# A helical minibinder on a Streptomyces oxidoreductase

The surface to keep in mind today belongs to a PPOX class F420-dependent oxidoreductase from an unclassified Streptomyces. The patch covered by our 72-residue minibinder ran across strands, loops and neighboring helices, mixing exposed aromatic rings with many arginines.

Here is the target: MMPEEVRRSRYISLTTFRKNGTGVPTPVWHAVEGDQLFVLSRDDAWKIKRLRNDPRVEVAVCDLRGNVAEGAERYAGTGRLVEGEELSRIRRMLYRKYTWQYWLTDVPAMIFRRGKRPHAGIVVTL

And here is the starting binder: NEFLKDLTFALAQSLADEYHDIVKAIRKLRRELTPNEEVVEELDLKDEDEEKRFFKKLADIFEPILYAIFHQ

In silico complex, binder last:
Amino acid sequence: MMPEEVRRSRYISLTTFRKNGTGVPTPVWHAVEGDQLFVLSRDDAWKIKRLRNDPRVEVAVCDLRGNVAEGAERYAGTGRLVEGEELSRIRRMLYRKYTWQYWLTDVPAMIFRRGKRPHAGIVVTL
Amino acid sequence: NEFLKDLTFALAQSLADEYHDIVKAIRKLRRELTPNEEVVEELDLKDEDEEKRFFKKLADIFEPILYAIFHQ
């Protein structure tokens, strides 16, 4: 069951794990649908490399900087990398939620790159 | 203000993404010039830590500036 504080939050700290077991938290925009949580990431991010090796994740509510309040609950779960139609669905879900923000970041990036930056989708089950 | 927080996040993330692209190009060159995988892996970990710090610094810079602009 998806915790209500995670459903309501605009940002979560998504922790993925290095080979030595060390957790690395990063703040992300997320969307919640049913009992699943969805994250869109560039496919060459370090978190994506870690998820290919270890599907474990931890989730906590955070501020825009990734700060998690002392004593905040941390939720263990698994992250599944998706592509194709599932990725397209995640992109549409997050794009609908953050449309104007994506315009601000995508237009300059398209000007300075030879194409759109490839993305990976993460489906999180807690 | 949620609008300003989202704008701060988007701008900080956008610049951190550009930083990541630059570092990725450097890492590619590094691997071509330096065959030592242990050195490359340690530098990758350092680069990630620096990107995370860079993102936080950008947020610290952008948020008060945006607040001043939209509340002046």

Residues are numbered sequentially along each chain. Every structure and outcome I describe was computed, and none was checked by experiment.

At the start, the binder's first helix lay across the target's Tyr11, Trp29 and Trp100 and continued toward Arg42 and Arg117. Its second helix met the target's Arg18, Trp46 and Arg65. A script chose the edits, all in the binder, and each design was compared with the best so far, which I'll call the parent.

## Around the target's Arg18, Arg117 and Tyr11

Following the edit of leucine 45 to glutamate, the complex was predicted to be more stable. The leucine, in the second helix, had rested against the target's Arg18. Glutamate kept that contact and added a salt bridge, so the likely benefit was a side chain that could both lie along the arginine and answer its charge. This design became the parent.

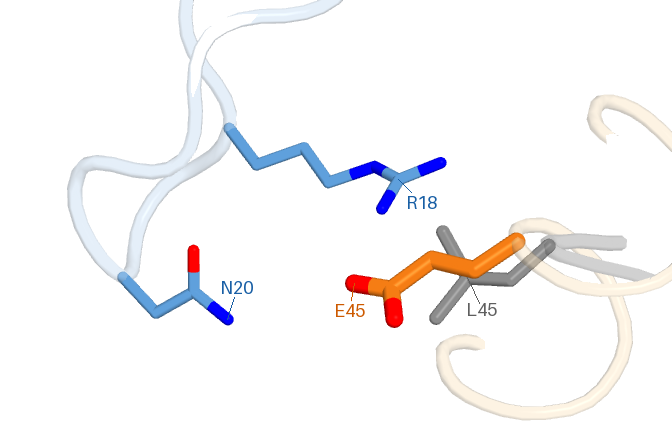
Leucine 45 to glutamate beside target Arg18 and Asn20, with the old side chain gray, the new one orange and target residues blue, as in all the close-ups. Dashes in these pictures mark polar contacts in a single prediction; only those that persist from model to model count as bonds in the text.

The sequence containing lysine 5 to arginine, glutamate 18 to aspartate and glutamate 41 to lysine was predicted to bind more loosely. Arginine kept the lysine's contacts with the target's Tyr11 and Leu64. Aspartate kept the salt bridge to target Arg117 and added one to Arg113, while position 41 lost a faint contact with target Lys19. Elsewhere, binder Asp44 lost its pairing with target Lys49. Added positive charge may have been unwelcome, but we can't single out an edit. The parent stayed.

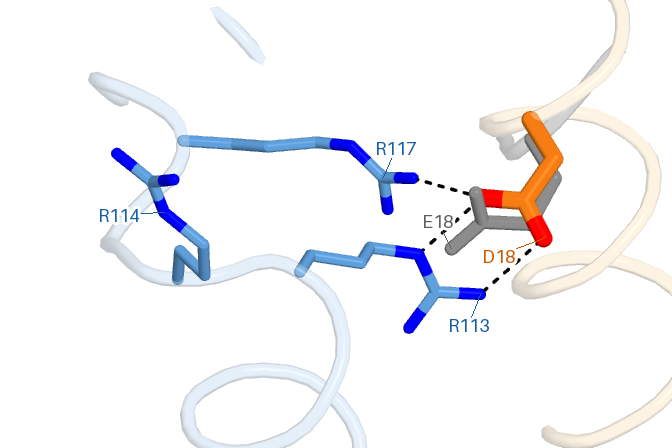
Glutamate 18 to aspartate, with target Arg113, Arg114 and Arg117.

For aspartate 49 to leucine, the predicted binding verdict was steady. The aspartate had formed a salt bridge with the target's Arg18, and leucine found no lasting partner. Perhaps the binder's nearby Glu45 and Glu48 already supplied enough negative charge there. The edit was not kept.

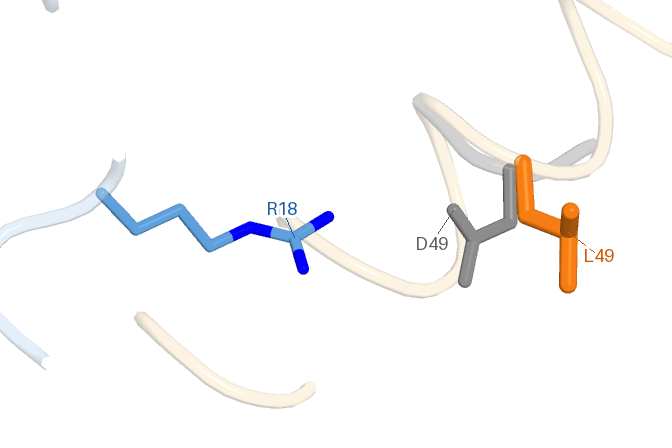
Aspartate 49 to leucine, with target Arg18.

Now consider lysine 5 to glutamate, lysine 24 to leucine and arginine 27 to glutamine, which together improved predicted binding. Position 5 still touched the target's Leu64 and made a backbone hydrogen bond with Tyr11. Leu24 stayed against target Asp44 without the lysine's salt bridge, and Gln27 only grazed target Trp46, where the arginine had packed. Binder Asp17 also traded its salt bridge with target Arg42 for a packing contact.

Those contacts hardly explain a gain. But each edit removed a positive charge from a binder facing many arginines, so reduced repulsion is a reasonable inference. All three were carried into the new parent.

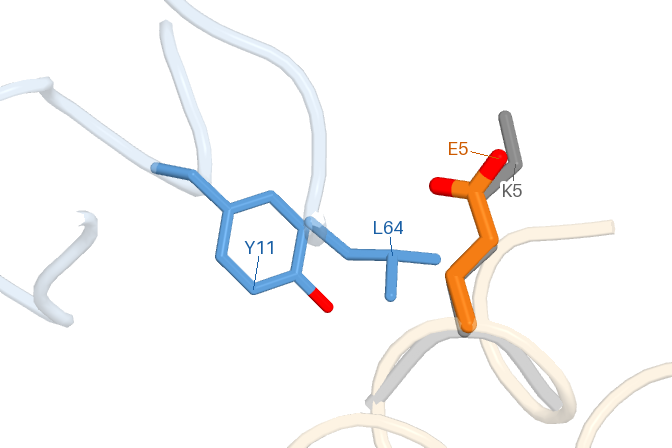
Lysine 5 to glutamate, with target Tyr11 and Leu64.

## At the target's tryptophans

If phenylalanine 3 became leucine, the model said, the binder would bind equally well. Both side chains lay against the target's Trp100, near the start of the binder's first helix. Apparently that contact did not require an aromatic ring. The parent kept its phenylalanine.

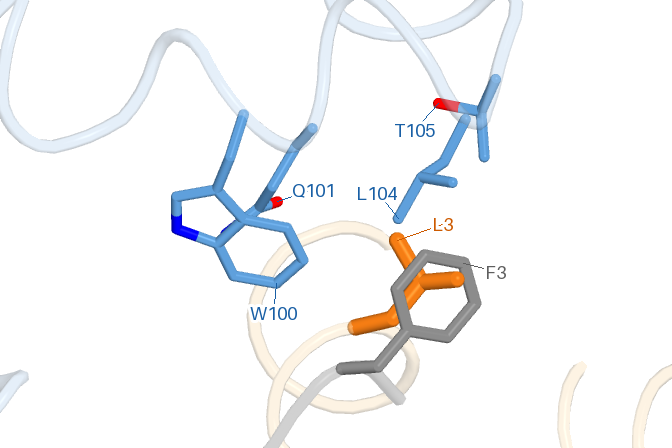
Phenylalanine 3 to leucine, with target Trp100, Gln101, Leu104 and Thr105.

Following glutamate 48 to leucine, the predicted complex was far less stable. In the parent, this second-helix glutamate had paired with the target's Arg18 and Arg50 while resting on Trp46. The variant could not be placed on the target with confidence, so I have no new contacts to describe. Leucine might suit a tryptophan, but it offers arginines no opposite charge, which probably explains the loss. Glu48 stayed.

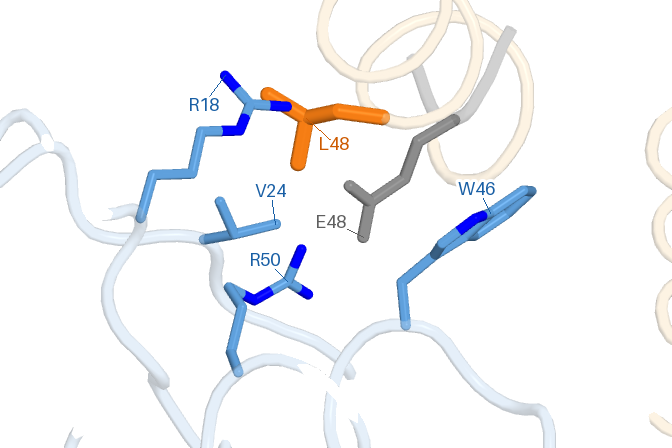
Glutamate 48 to leucine, with the variant laid onto the earlier design's pose, beside target Arg18, Val24, Trp46 and Arg50.

The sequence containing leucine 7 to methionine bound with essentially unchanged tightness in the prediction. Methionine covered the target's Trp100 and Leu104 as leucine had, and binder Ala10 also came against Leu104. One flexible hydrophobic side chain seemed to stand in for another, and the parent was retained.

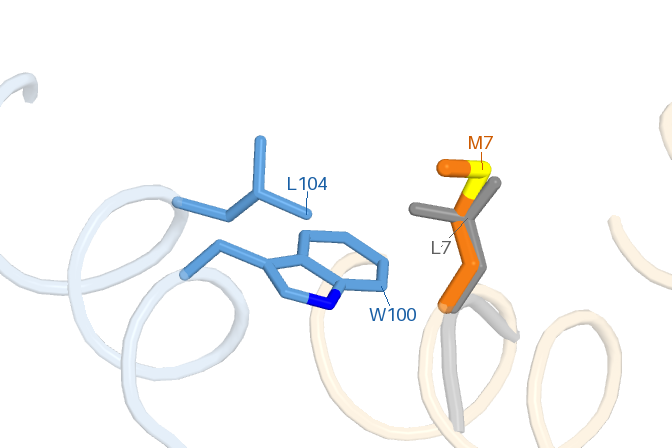
Leucine 7 to methionine, with target Trp100 and Leu104.

For glutamate 5 to lysine, aspartate 6 to asparagine and glutamate 51 to aspartate, the computed verdict was that binding worsened greatly. Positions 5 and 51 kept their contacts, the latter with the target's Trp46. The visible change was at position 6. Aspartate had made a salt bridge with target Arg10, hydrogen-bonded to Tyr11 and Gln101, and nestled against Trp29 and Trp100. Asparagine held on to Tyr11 and Trp100 and still touched Arg10, but lost the salt bridge, Gln101 and Trp29.

Asparagine is similar in size but uncharged, so I suspect the missing carboxylate, although the charge reversal next door may have contributed. None of these edits was kept.

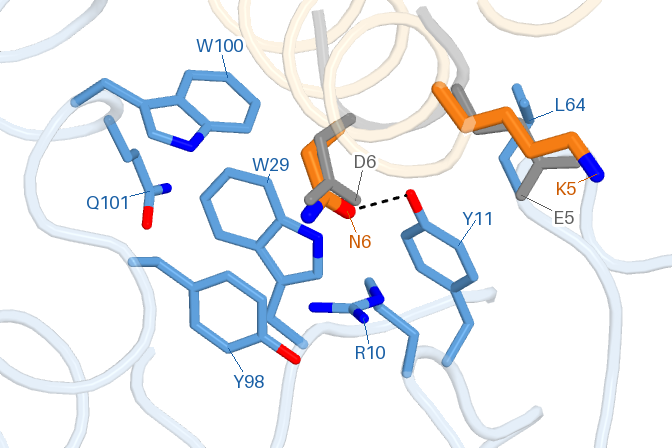
Aspartate 6 to asparagine and glutamate 5 to lysine, with target Arg10, Tyr11, Trp29, Leu64, Tyr98, Trp100 and Gln101.

## The target's Asp44 loop and Pro27 strand

Consider next leucine 24 to lysine, glutamate 32 to lysine and valine 40 to leucine, which left predicted binding about where it was. Lys24 lay against the target's Asp44, as leucine had, without forming a salt bridge. Positions 32 and 40 had no persistent target contact before or after. The salt bridge from binder Glu45 to target Arg18, absent from this parent's model, reappeared. Notice that the binder gained positive charge at no evident cost, so where a charge sits presumably matters. The parent stood.

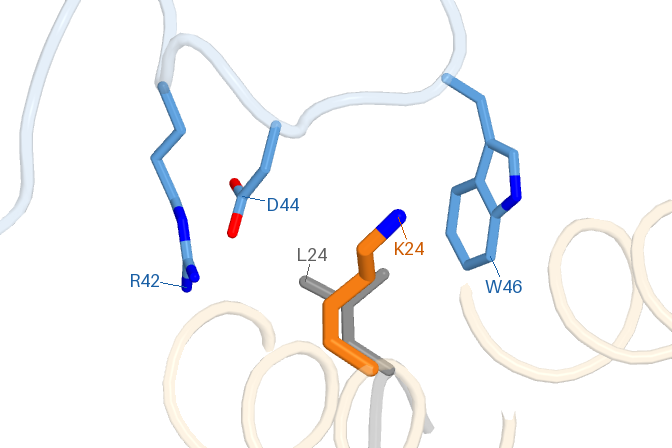
Leucine 24 to lysine, with target Arg42, Asp44 and Trp46.

With lysine 52 changed to tyrosine, the binder was expected to bind equally well. From the second helix, lysine had touched the target's Val24 and hydrogen-bonded to the backbone of Pro25. Tyrosine instead leaned on target Pro27 and hydrogen-bonded to the backbone of Arg65. It looked like an even trade, and the edit was not adopted.

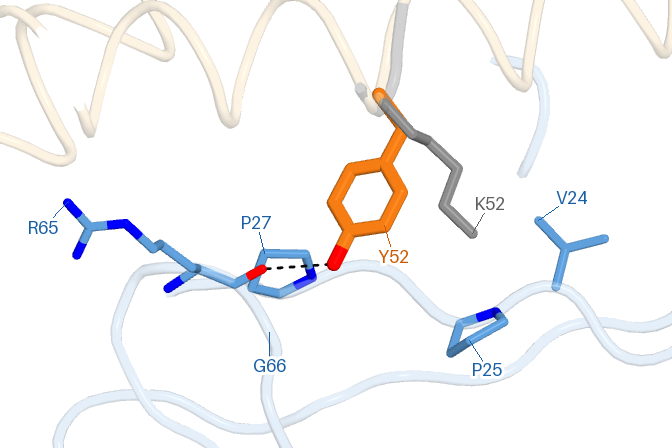
Lysine 52 to tyrosine, with target Val24, Pro25, Pro27, Arg65 and Gly66.

Following phenylalanine 9 to leucine, leucine 24 to alanine and glutamate 45 to proline, the complex was predicted to be much less stable. No reliable bound arrangement emerged. In the parent, Phe9 had sat among the target's Tyr11, Pro27, Val28, Trp29 and Leu64, while Leu24 touched target Asp44 and Glu45 touched target Arg18. Smaller side chains could have left gaps, and proline could have disturbed the second helix. We can't apportion the blame, and all three edits were dropped.

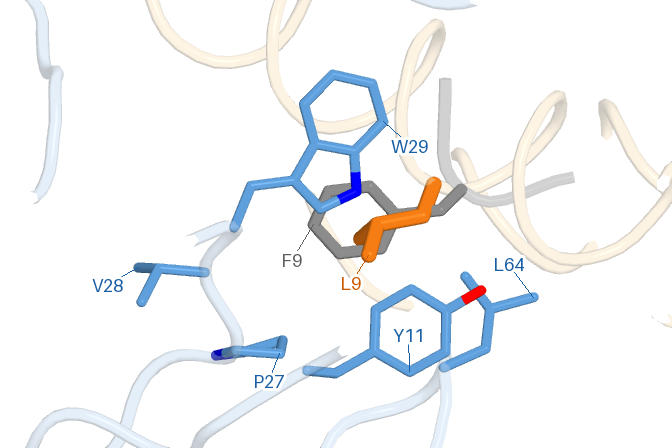
Phenylalanine 9 to leucine, with target Tyr11, Pro27, Val28, Trp29 and Leu64.

The sequence containing glutamate 5 to asparagine, phenylalanine 9 to leucine and glutamate 63 to arginine bound far more loosely in the model. Leu9 reached the target's Tyr11 and Leu64 but no longer Pro27, Val28 or Trp29, suggesting that it was too small for the hollow. Binder positions 5 and 6 both lost their backbone hydrogen bonds with Tyr11. Arg63 gave up the glutamate's salt bridge to target Arg65, and binder Ala59 lost its backbone hydrogen bond there too. Both designs with Leu9 had now fared very poorly, though neither tested it alone. The parent remained.

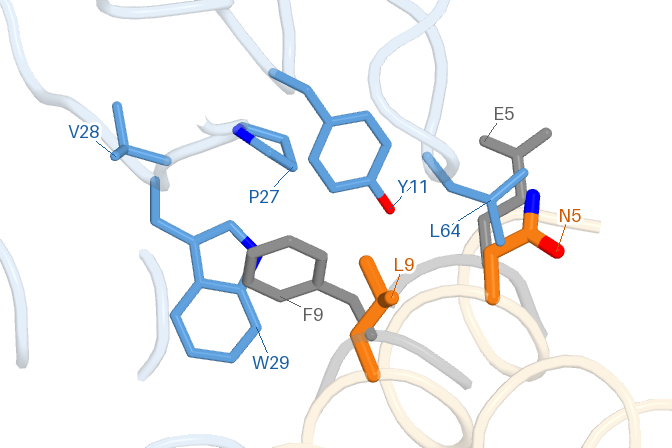
Phenylalanine 9 to leucine and glutamate 5 to asparagine, with target Tyr11, Pro27, Val28, Trp29 and Leu64.

## Along the binder's first helix and across to Lys52

The predicted binding verdict on phenylalanine 3 to methionine was steady. Unlike phenylalanine, methionine did not stay in touch with the target's Trp100. Taken with the leucine result, this suggested that position 3 contributed little. The edit was left behind.

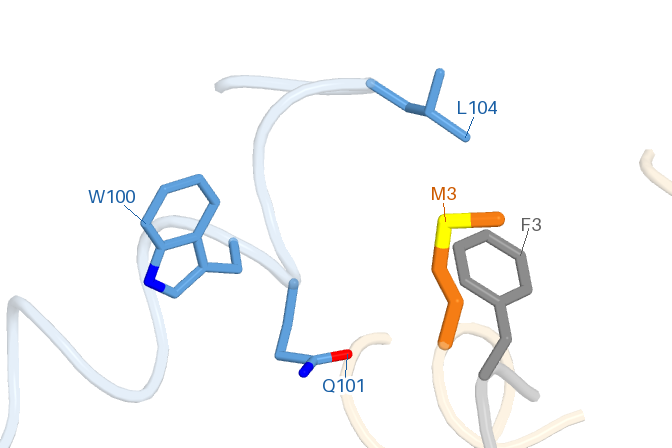
Phenylalanine 3 to methionine, with target Trp100, Gln101 and Leu104.

Then consider glutamate 5 to lysine, leucine 24 to lysine and lysine 57 to glutamate, which worsened predicted binding. Positions 5 and 24 kept their contacts, and position 57 remained clear of the target. Binder Glu2 stopped packing against target Arg10, while binder Glu18 and Glu45 gained salt bridges, so the contacts gave no clear explanation. Lys24 had been tolerated earlier, which makes me suspect Lys5, perhaps through repulsion from target Arg10, though Glu57 can't be excluded. The parent was kept.

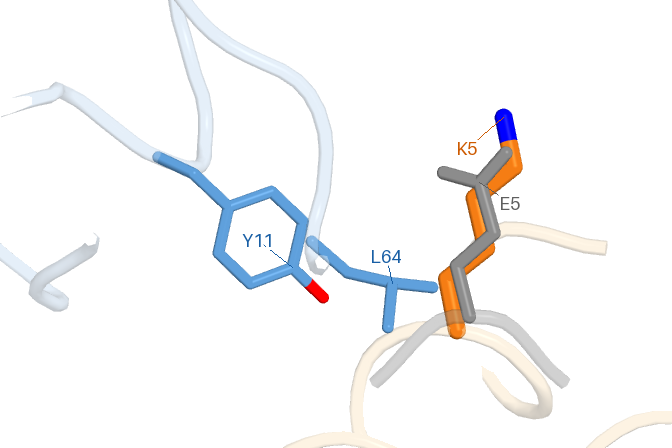
Glutamate 5 to lysine, with target Tyr11 and Leu64.

If the edits were aspartate 6 to tyrosine, leucine 7 to isoleucine and leucine 24 to glutamine, the binder was expected to bind worse. Tyrosine packed against the target's Trp29, Tyr98 and Gln101, but lost the aspartate's salt bridge to Arg10 and its hydrogen bonds. Isoleucine, which branches close to the backbone, lost contact with target Trp100 and Leu104. Gln24 stayed on target Asp44 and added a hydrogen bond to target Lys49. The losses at positions 6 and 7 plausibly outweighed the new contacts, and the set was discarded.

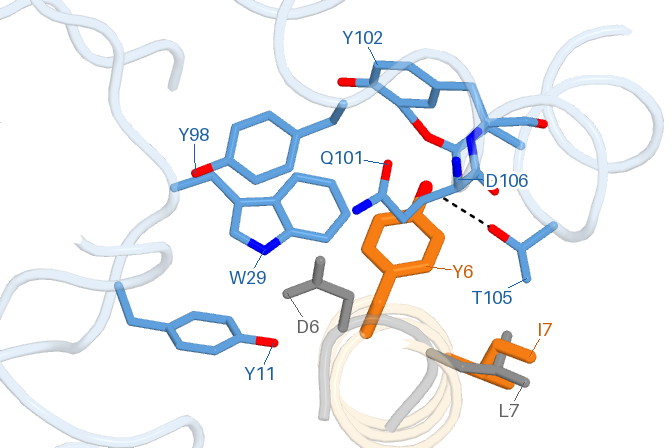
Aspartate 6 to tyrosine and leucine 7 to isoleucine, with target Tyr11, Trp29, Tyr98, Gln101, Tyr102, Thr105 and Asp106.

Following phenylalanine 3 to methionine, serine 14 to aspartate and valine 40 to alanine, the modelled complex was about equally stable. Met3 again left the target's Trp100, and position 40 stayed out of contact. Serine had rested on target Thr105, whereas aspartate only brushed Thr105 and Ala109. The new negative charge found no positive partner, which may be why it brought nothing. The parent held.

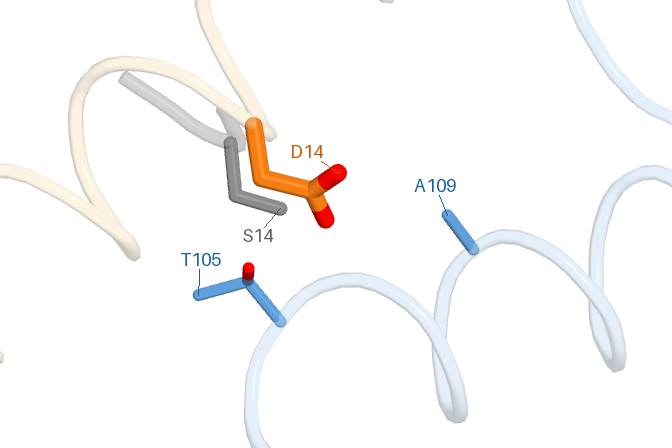
Serine 14 to aspartate, with target Thr105 and Ala109.

The sequence containing lysine 52 to glutamine was predicted to bind with similar tightness. Glutamine merely skimmed the target's Val24, Pro25 and Thr26, without the lysine's hydrogen bond. Elsewhere, binder Glu45 regained its salt bridge and binder Glu18 lost its own. Position 52 again seemed permissive, and lysine stayed.

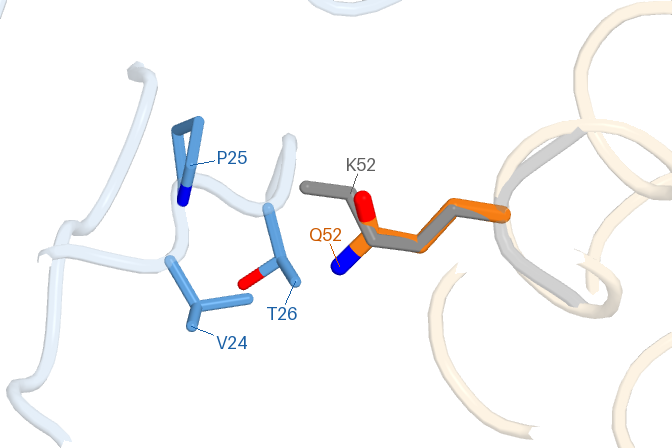
Lysine 52 to glutamine, with target Val24, Pro25 and Thr26.

For threonine 8 to isoleucine, the computed binding verdict was steady. Both of these branched side chains touched the target's Leu64, and the more hydrophobic one found no additional partner. Threonine was retained.

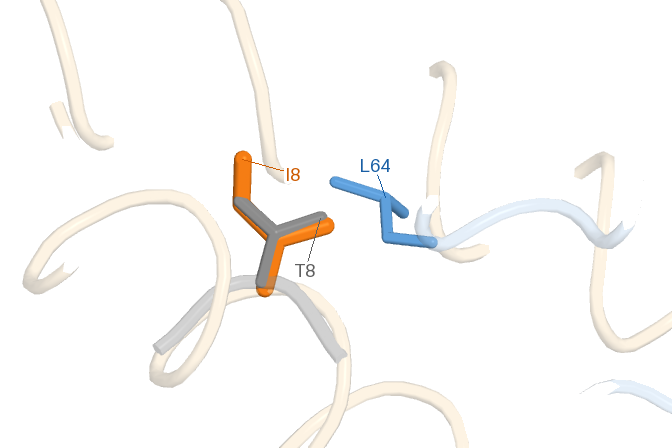
Threonine 8 to isoleucine, with target Leu64.

## The whole interface

The best design overall carried lysine 5 to glutamate, lysine 24 to leucine, arginine 27 to glutamine and leucine 45 to glutamate. Its predicted binding was far better than the starting binder's, and its interface was modelled with confidence.

Here is its sequence: NEFLEDLTFALAQSLADEYHDIVLAIQKLRRELTPNEEVVEELDEKDEDEEKRFFKKLADIFEPILYAIFHQ

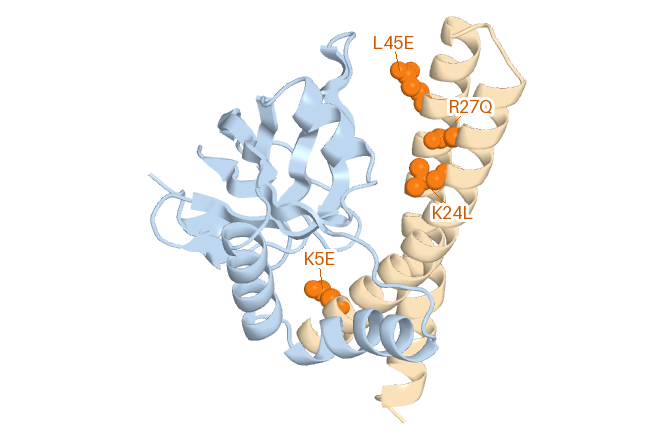
The whole final complex, with the target pale blue, the binder pale orange and the side chains that differ from the start as orange spheres.

So what does this target want? The predictions favored acidic side chains facing its arginines. The clearest case was binder Glu48, set between target Arg18 and Arg50. Glutamate also beat leucine at position 45, although its salt bridge came and went and was absent from the final model. On the first helix, the predictions favored a small, charged aspartate at position 6, tied to target Arg10, Tyr11 and Gln101, and a large aromatic ring at position 9, reaching target Pro27 and Trp29. Glu5, leucine or methionine at position 7, and Glu63 opposite target Arg65 also looked worth keeping. Apart from the methionine swap, the evidence at these five positions came from combined edits.

Binder positions 3, 8, 49 and 52 tolerated the substitutions tried, and nothing was gained by them. What the predictions suggest avoiding is a hydrophobic replacement for Glu48, loss of the carboxylate at position 6, a smaller side chain at position 9 and, more tentatively, positive charge at position 5 or 63 and proline at position 45.